The target is an HTH hxlR-type domain-containing protein: MIIQESSETPGISLDPATCPVRHVLDGVSDKWSILVMAALHLSARRFSELRRDIPDLSQKVLTQTLRKLERDGLIERIVTPTAPPRVDYLLRPLGQSLFARFSPLATWAIEHRAEIDAARSMYDARK

The starting binder is a nanobody, numbered sequentially along its chain: EVQLVESGGGLVQAGGSLGLSCSASGLTFSLAHTGWYRQAPGKQREFVARIKVDGITEYADTVKGRFTISRDNAKNTVYLQMNSLKPEDTAVYYCSSEPLFGPSYWGQGTLVTVSS

A model of the two together, with the target as the first chain:
């Protein structure tokens, strides 16, 4: 049985837009967002440095990722008015907090890779 | 192309010290878990030390307190400082790096010989 907020009493919602986990994490738990936050967690970086750090990340996708992270308050774009202007990105405290949650997961994946690969091979062999 | 190049191996007296380095091209160490493994003749390769993306370090019990791993992101280089060396530390030492969302990479190895 599904209880719907729009037709009855405010409270329980199955709408993905109001689920805190889906609302926040759907936009920032992707590979590129994590890699950009990882690149920024120790120091501010320029766009070209991020491209060098993550060479398989296209300019278009990096631009989209940076805008998304900035919109969510996870990074800050800082313009220094030099000639030409210098633009730096840094990881804000909220972004540092979020990256701290992803870093242990990456460690878990590396540590358990062989076990997961073995399980996949066993599954694929069953056909 | 990704390349990992170890240097600093050699012969050292027991109780001495030696520093290893691992430099990378085509791979950014600040976006990888990078570390050292070693293999003595006739033995399996064993974990020695690791520095993670977030800078947290881990050590095998056999080297804790004697070895220190560090990373210089500007030089894209990882170091292993080995102090109080023992003959059982004799092995080929391999740099290994596991980028976030990428495959594992290994260097060619550098020989460390500890004589009594």

Every structure and binding outcome described here is a computational prediction, not a measurement.

## Mutant 1: positions 28 and 30

Two changes come together in the binder's CDR1 loop: Thr28 to Arg and Ser30 to Tyr. Thr28 rests against target Asp53 and hydrogen-bonds to its backbone, while Ser30 has no steady partner. Assuming the binder acquires both, the complex is predicted to be far more stable, and this mutant becomes the reference, the design on which further changes are made.

Arg28 forms a salt bridge with target Asp53. Tyr30 lies against target Ala39, Arg45 and Asp53, hydrogen-bonding to the last two. A complementary charge and a large ring with a polar tip both plausibly suit this patch, though this comparison cannot divide the credit.

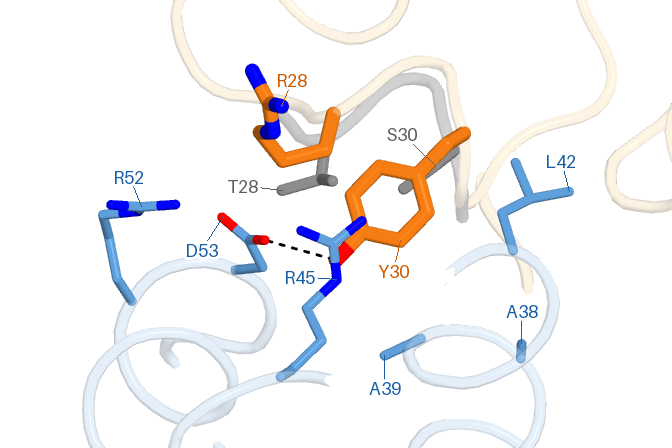
Thr28 to Arg and Ser30 to Tyr, with old side chains gray, new ones orange, and target residues including Ala39, Arg45 and Asp53 blue. The close-ups each come from a single predicted structure, whose polar contacts are dashed; the text counts only contacts that most of the models share.

## Mutant 2: position 101

Phe101 to Tyr adds a hydroxyl to a CDR3 ring that sits against target Lys31, Ile34 and Leu35. As a result of the change, predicted affinity holds, and the reference keeps Phe101.

Tyrosine touches the same helical residues, and elsewhere binder His33 picks up target Ala106. The shared ring probably does the work, with little added by the hydroxyl.

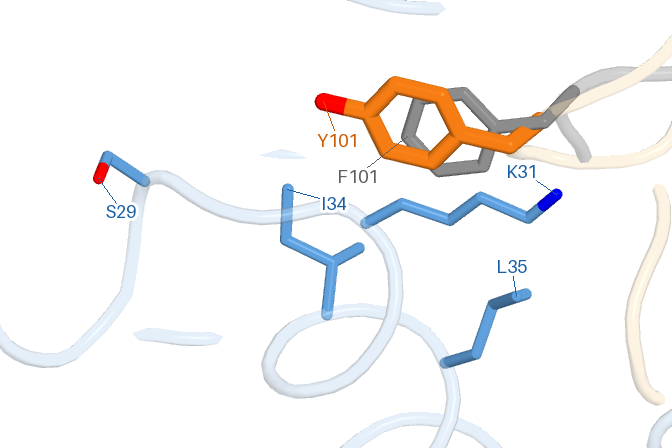
Phe101 to Tyr beside target Lys31, Ile34 and Leu35.

## Mutant 3: positions 30 and 33

Tyr30 to Ser is paired with His33 to Leu. Tyr30 touches target Ala39, Arg45 and Asp53; His33, also in CDR1, hydrogen-bonds to target Thr107 and leans on Ile110. The predicted outcome is a destabilized complex, so neither change is kept.

Ser30 only grazes target His41. Leu33 meets target Thr107 and Ile110 without the hydrogen bond, and binder Glu98 gains a salt bridge to target Arg113. Losing tyrosine's contacts is a likely cost, but leucine may contribute too.

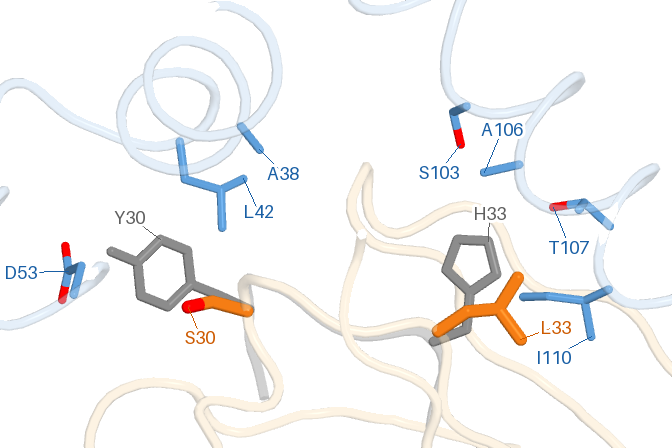
Tyr30 to Ser and His33 to Leu, with target Asp53, Thr107 and Ile110.

## Mutant 4: positions 31 and 54

This mutant combines Leu31 to Phe in CDR1 with Asp54 to Ser in CDR2. Leu31 nestles against target Ala38, Ala39 and Asp53, and Asp54 hydrogen-bonds to target Ser103. Introduced into this binder, the pair is a large setback for predicted binding, and the reference stands.

The binder cannot be placed with confidence, so there are no new contacts to interpret. Phenylalanine may be too bulky for leucine's space, but the loss of aspartate could also matter.

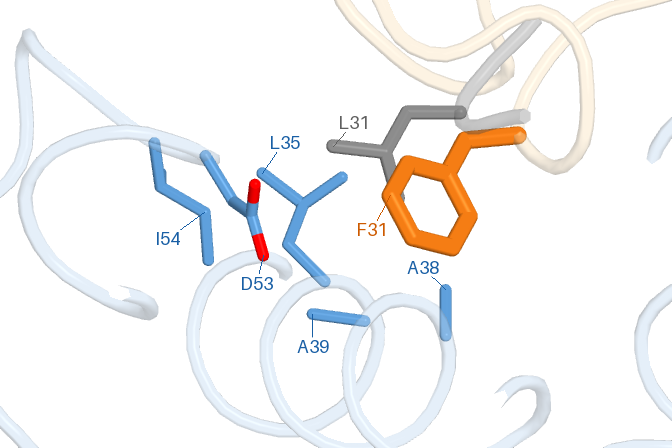
Leu31 to Phe with target Ala38, Ala39 and Asp53.

## Mutant 5: position 33

His33 to Phe replaces the polar ring that hydrogen-bonds to target Thr107 and touches Ile110. With this change, the complex is expected to be more stable, and the mutant becomes the reference.

Phe33 covers Ala106, Thr107 and Ile110 on a target helix, and binder Glu98 forms a salt bridge with target Arg113. Those three helix residues all offer methyl groups, so a broad nonpolar ring may gain more than the lost hydrogen bond costs.

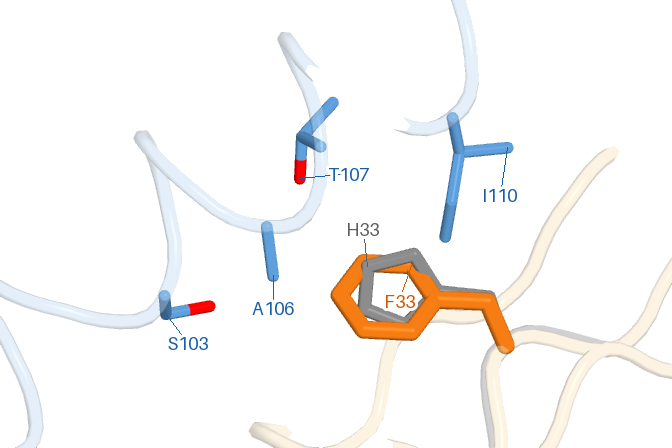
His33 to Phe beside target Ala106, Thr107 and Ile110.

## Mutant 6: positions 30 and 33

Tyr30 to Ser and Phe33 to Thr exchange two rings for small polar side chains. In this reference Tyr30 touches target Ala39, Leu42, Arg45 and Asp53, and Phe33 touches target Ala106, Thr107 and Ile110. As a result of the two changes, computed affinity falls sharply, and both rings stay.

No reliable binding arrangement emerges. The likely explanation is that two separate patches lose their contacts at once.

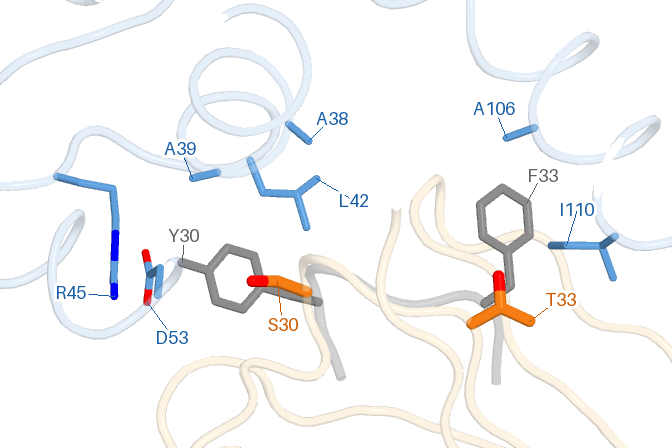
Tyr30 to Ser and Phe33 to Thr, with target Arg45, Asp53, Ala106 and Ile110.

## Mutant 7: positions 58 and 104

Glu58 to His in CDR2 accompanies Ser104 to Glu in CDR3. Glu58 sits near the like charge of target Glu111, and Ser104 hydrogen-bonds to target Arg113. The modelled outcome is a stabilized complex, and both changes enter the reference.

Glu104 lies against target Arg113 and forms a salt bridge with it. His58 has no lasting contact, and binder Val53 loses touch with target Phe99. Either the new attraction or the relief of a repulsion could explain the gain.

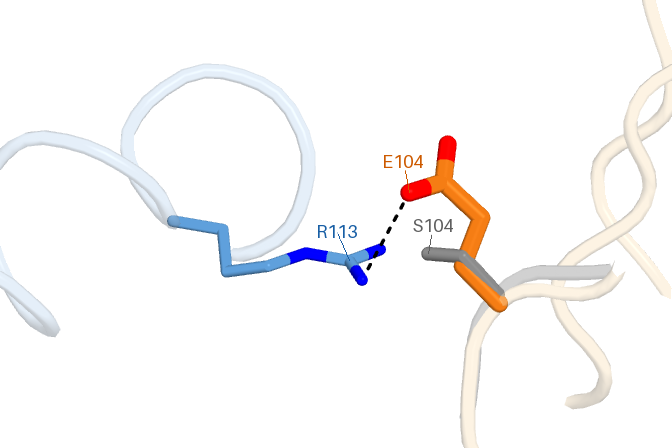
Ser104 to Glu beside target Arg113.

## Mutant 8: position 58

His58 to Glu restores the original residue where histidine has no steady target partner. Introduced into this binder, the change is neutral for predicted binding, and the reference retains His58.

Glu58 again lies near target Glu111, apparently at little cost. This separates the previous pair of changes: since position 58 makes little difference, Ser104 to Glu most likely accounts for that gain.

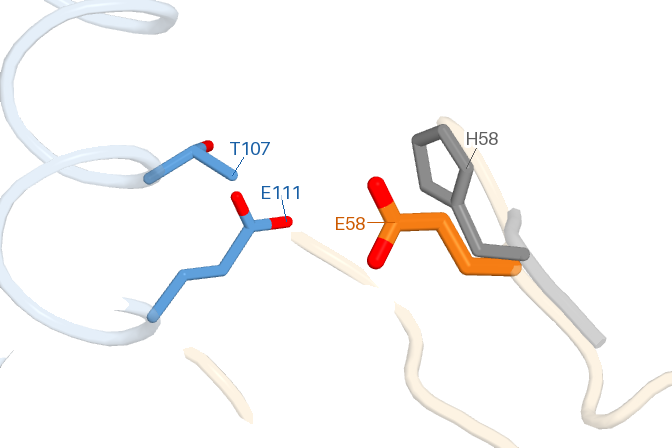
His58 to Glu with target Thr107 and Glu111.

## Mutant 9: position 31

Leu31 to Ile moves a branch in the side chain that contacts target Ala38, Ala39 and Asp53. Assuming the binder acquires it, the complex is predicted to be less stable, so Leu31 stays.

Ile31 keeps both alanines but no longer reaches target Asp53, while binder Val53 regains target Phe99. Because the two isomers match in size and are similarly nonpolar, shape is the probable cause.

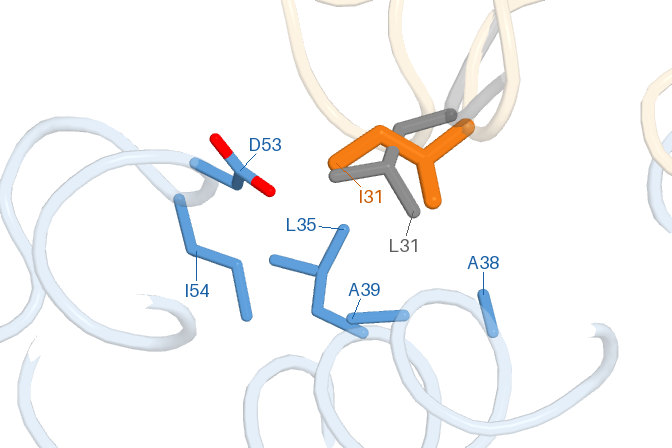
Leu31 to Ile beside target Ala38, Ala39 and Asp53.

## Mutant 10: position 30

Tyr30 to Ile puts an aliphatic group in place of the ring that touches target Ala39 and hydrogen-bonds to Arg45 and Asp53. As a result, predicted affinity decreases, and the reference is unchanged.

Ile30 contacts only target Leu42, and binder Arg28 now lies near the like charge of target Arg45. A nonpolar side chain alone seems insufficient here, since isoleucine has neither tyrosine's reach nor its hydroxyl.

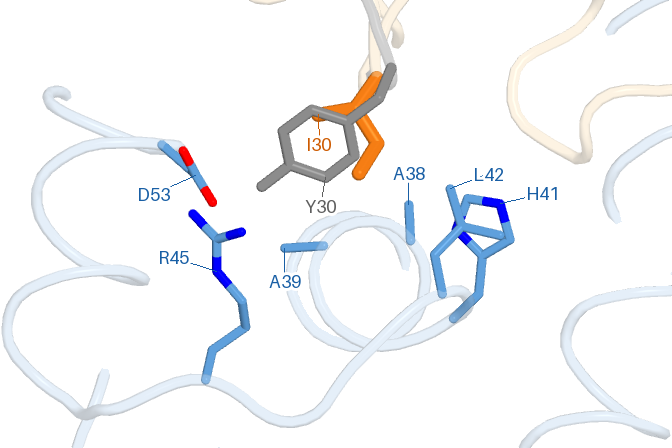
Tyr30 to Ile with target Ala39, Leu42, Arg45 and Asp53.

## Mutant 11: position 31

Leu31 to Arg brings a long, positive side chain to the spot where leucine meets target Ala38, Ala39 and Asp53. The computed outcome is a strongly destabilized complex, and the change is dropped.

The prediction gives no trustworthy placement of the binder. Although target Asp53 offers an opposite charge, arginine may be too large and polar to fit against the alanines.

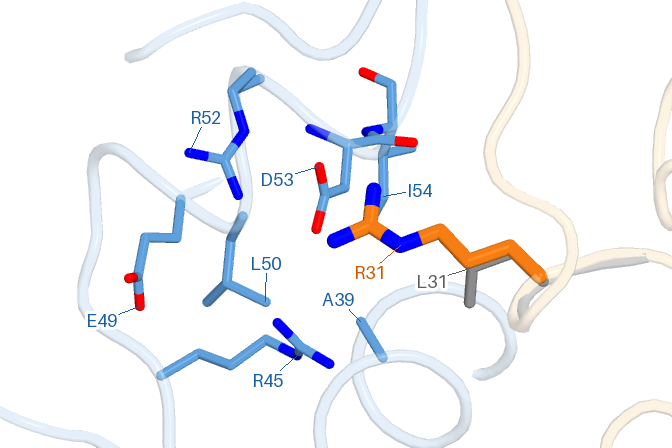
Leu31 to Arg, laid onto the reference's pose, with target Ala39, Arg45, Glu49 and Asp53.

## Mutant 12: position 30

Tyr30 to Ser now comes alone, replacing the side chain that spans target Ala39, Arg45 and Asp53. In this binder it is a major setback for modelled binding, and Tyr30 remains.

Ser30 makes no steady contact with the target, presumably because it is too short. With the change isolated, there is good reason to think tyrosine contributes substantially to the gain in mutant 1.

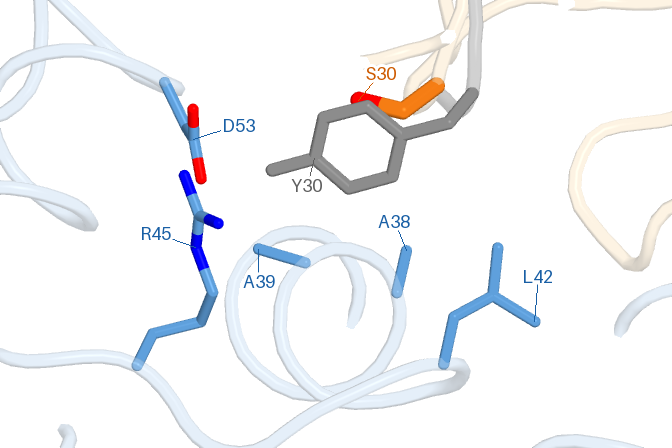
Tyr30 to Ser with target Ala39, Arg45 and Asp53.

## Mutant 13: positions 29 and 52

Phe29 to Leu in CDR1 is combined with Lys52 to Pro in CDR2. Phe29 has no regular target contact, whereas Lys52 rests on target Thr107 and hydrogen-bonds to it. If the binder takes both, the complex is expected to be about as stable as before, and the reference stays.

Leu29 also lacks a steady partner, and Pro52 just brushes target Thr107. Binder Val53 and Asp54 settle against target Phe99 and Ser103, respectively. Either the lysine's hydrogen bond is worth little or these contacts make up for it.

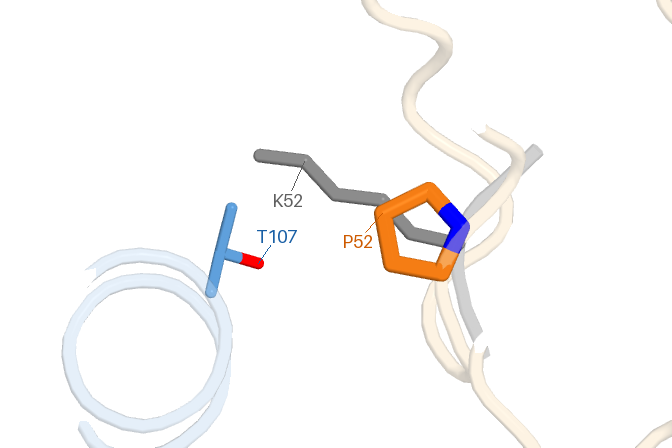
Lys52 to Pro beside target Thr107.

## Mutant 14: positions 54 and 98

Asp54 to Tyr comes with Glu98 to Asn. Asp54 hydrogen-bonds to target Ser103, while Glu98, in CDR3, touches target Ile110 and forms a salt bridge with Arg113. As a result of the pair, predicted affinity drops steeply, and neither is carried forward.

Tyr54 reaches target His41, Phe99 and Ala100 and hydrogen-bonds to the backbone of Gln96; binder Val53 also meets target Phe99. Asn98 keeps target Ile110 but loses the salt bridge. That loss, the missing bond to target Ser103 or an awkward fit of tyrosine could outweigh the added contacts, and this mutant cannot tell them apart.

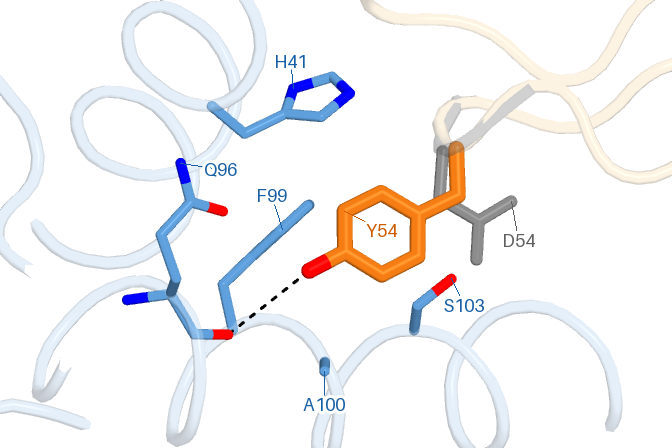
Asp54 to Tyr with target His41, Gln96, Phe99 and Ala100.

## Mutant 15: position 33

Phe33 to Thr, on its own, shrinks the side chain covering target Ala106, Thr107 and Ile110. The outcome is a predicted loss of stability in the complex, so the reference keeps Phe33.

Thr33 makes only glancing contact with target Ile110. It probably leaves most of this helix surface uncovered.

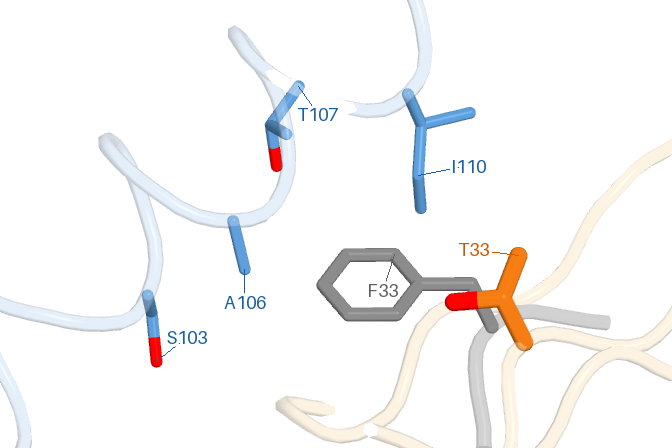
Phe33 to Thr beside target Ala106, Thr107 and Ile110.

## Mutant 16: positions 28 and 101

Arg28 to Asn is paired with Phe101 to Tyr. Arg28 forms a salt bridge with target Asp53, and Phe101 lies on target Lys31, Ile34 and Leu35. Introduced together, the changes are a setback for predicted binding and are not kept.

Asn28 still touches target Asp53, but a hydrogen bond to its backbone replaces the salt bridge. Tyr101 keeps the ring's contacts. Since Phe101 to Tyr is neutral in mutant 2, albeit on an earlier reference, the lost charge is the likelier cause.

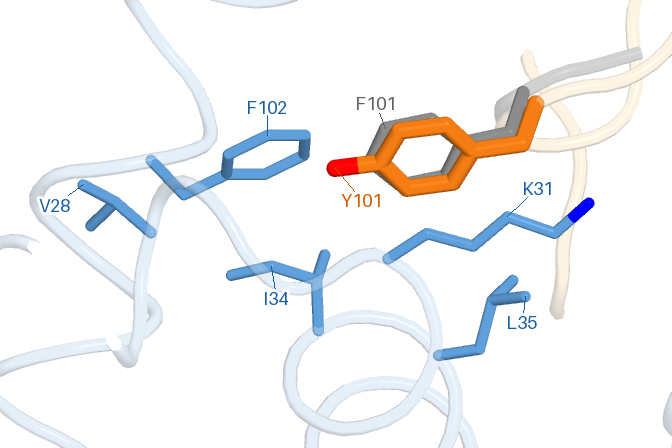
Phe101 to Tyr with target Lys31, Ile34, Leu35 and Phe102.

## Mutant 17: position 33

Phe33 to Leu substitutes a smaller nonpolar group for the ring on target Ala106, Thr107 and Ile110. Assuming the binder acquires it, the modelled complex is less stable, and Phe33 stays.

Leu33 touches only target Ile110. Binder Lys52 loses its hydrogen bond to target Thr107, while binder Val53 gains target Phe99. Alongside the histidine and threonine results, this suggests that the site prefers a side chain that is both broad and nonpolar.

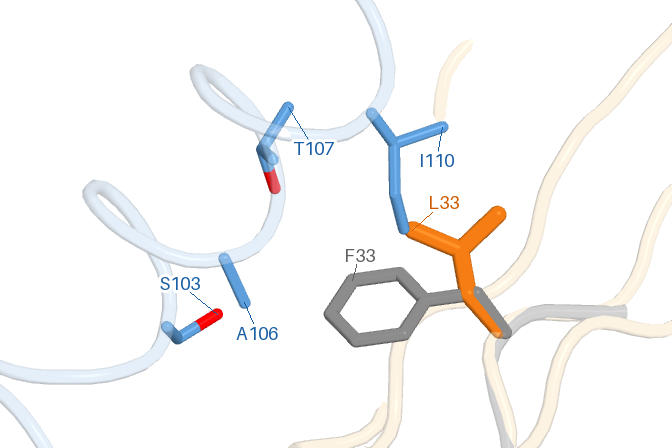
Phe33 to Leu beside target Ala106, Thr107 and Ile110.

## The resulting design and what the target wants

The best design overall is mutant 7: EVQLVESGGGLVQAGGSLGLSCSASGLRFYLAFTGWYRQAPGKQREFVARIKVDGITHYADTVKGRFTISRDNAKNTVYLQMNSLKPEDTAVYYCSSEPLFGPEYWGQGTLVTVSS

It carries Thr28 to Arg, Ser30 to Tyr, His33 to Phe, Glu58 to His and Ser104 to Glu. It is predicted to bind far better than the starting nanobody, though confidence in its interface is only moderate.

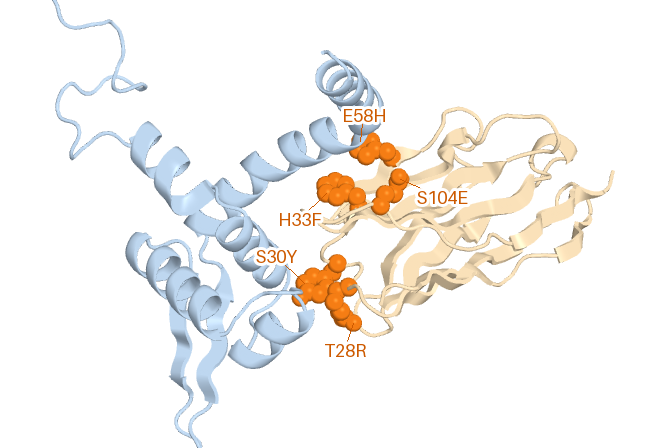
The whole final complex, with the target pale blue, the binder pale orange and side chains that differ from the start as orange spheres.

The predictions favor an interface carried largely by CDR1. Around target Ala38, Ala39, Arg45 and Asp53, they favor a binder with a positive charge at 28, a tyrosine at 30 for both surface contact and hydrogen bonds, and leucine's particular shape at 31. Against target Ala106, Thr107 and Ile110, they favor a nonpolar aromatic ring at binder position 33.

In CDR3, they favor glutamate at 104 facing target Arg113. Binder Glu98 pairs with the same arginine and seems worth keeping, as does binder Asp54, though neither is changed alone. Binder Leu100 and Phe101 cover the helix around target Leu35; the former is untested, and the latter can also be tyrosine. Binder positions 29, 52 and 58 tolerate the changes tried.

The predictions argue against small or aliphatic side chains at binder positions 30 and 33, against isoleucine, arginine and possibly phenylalanine at 31, and, less certainly, against giving up the salt bridges to target Asp53 and Arg113.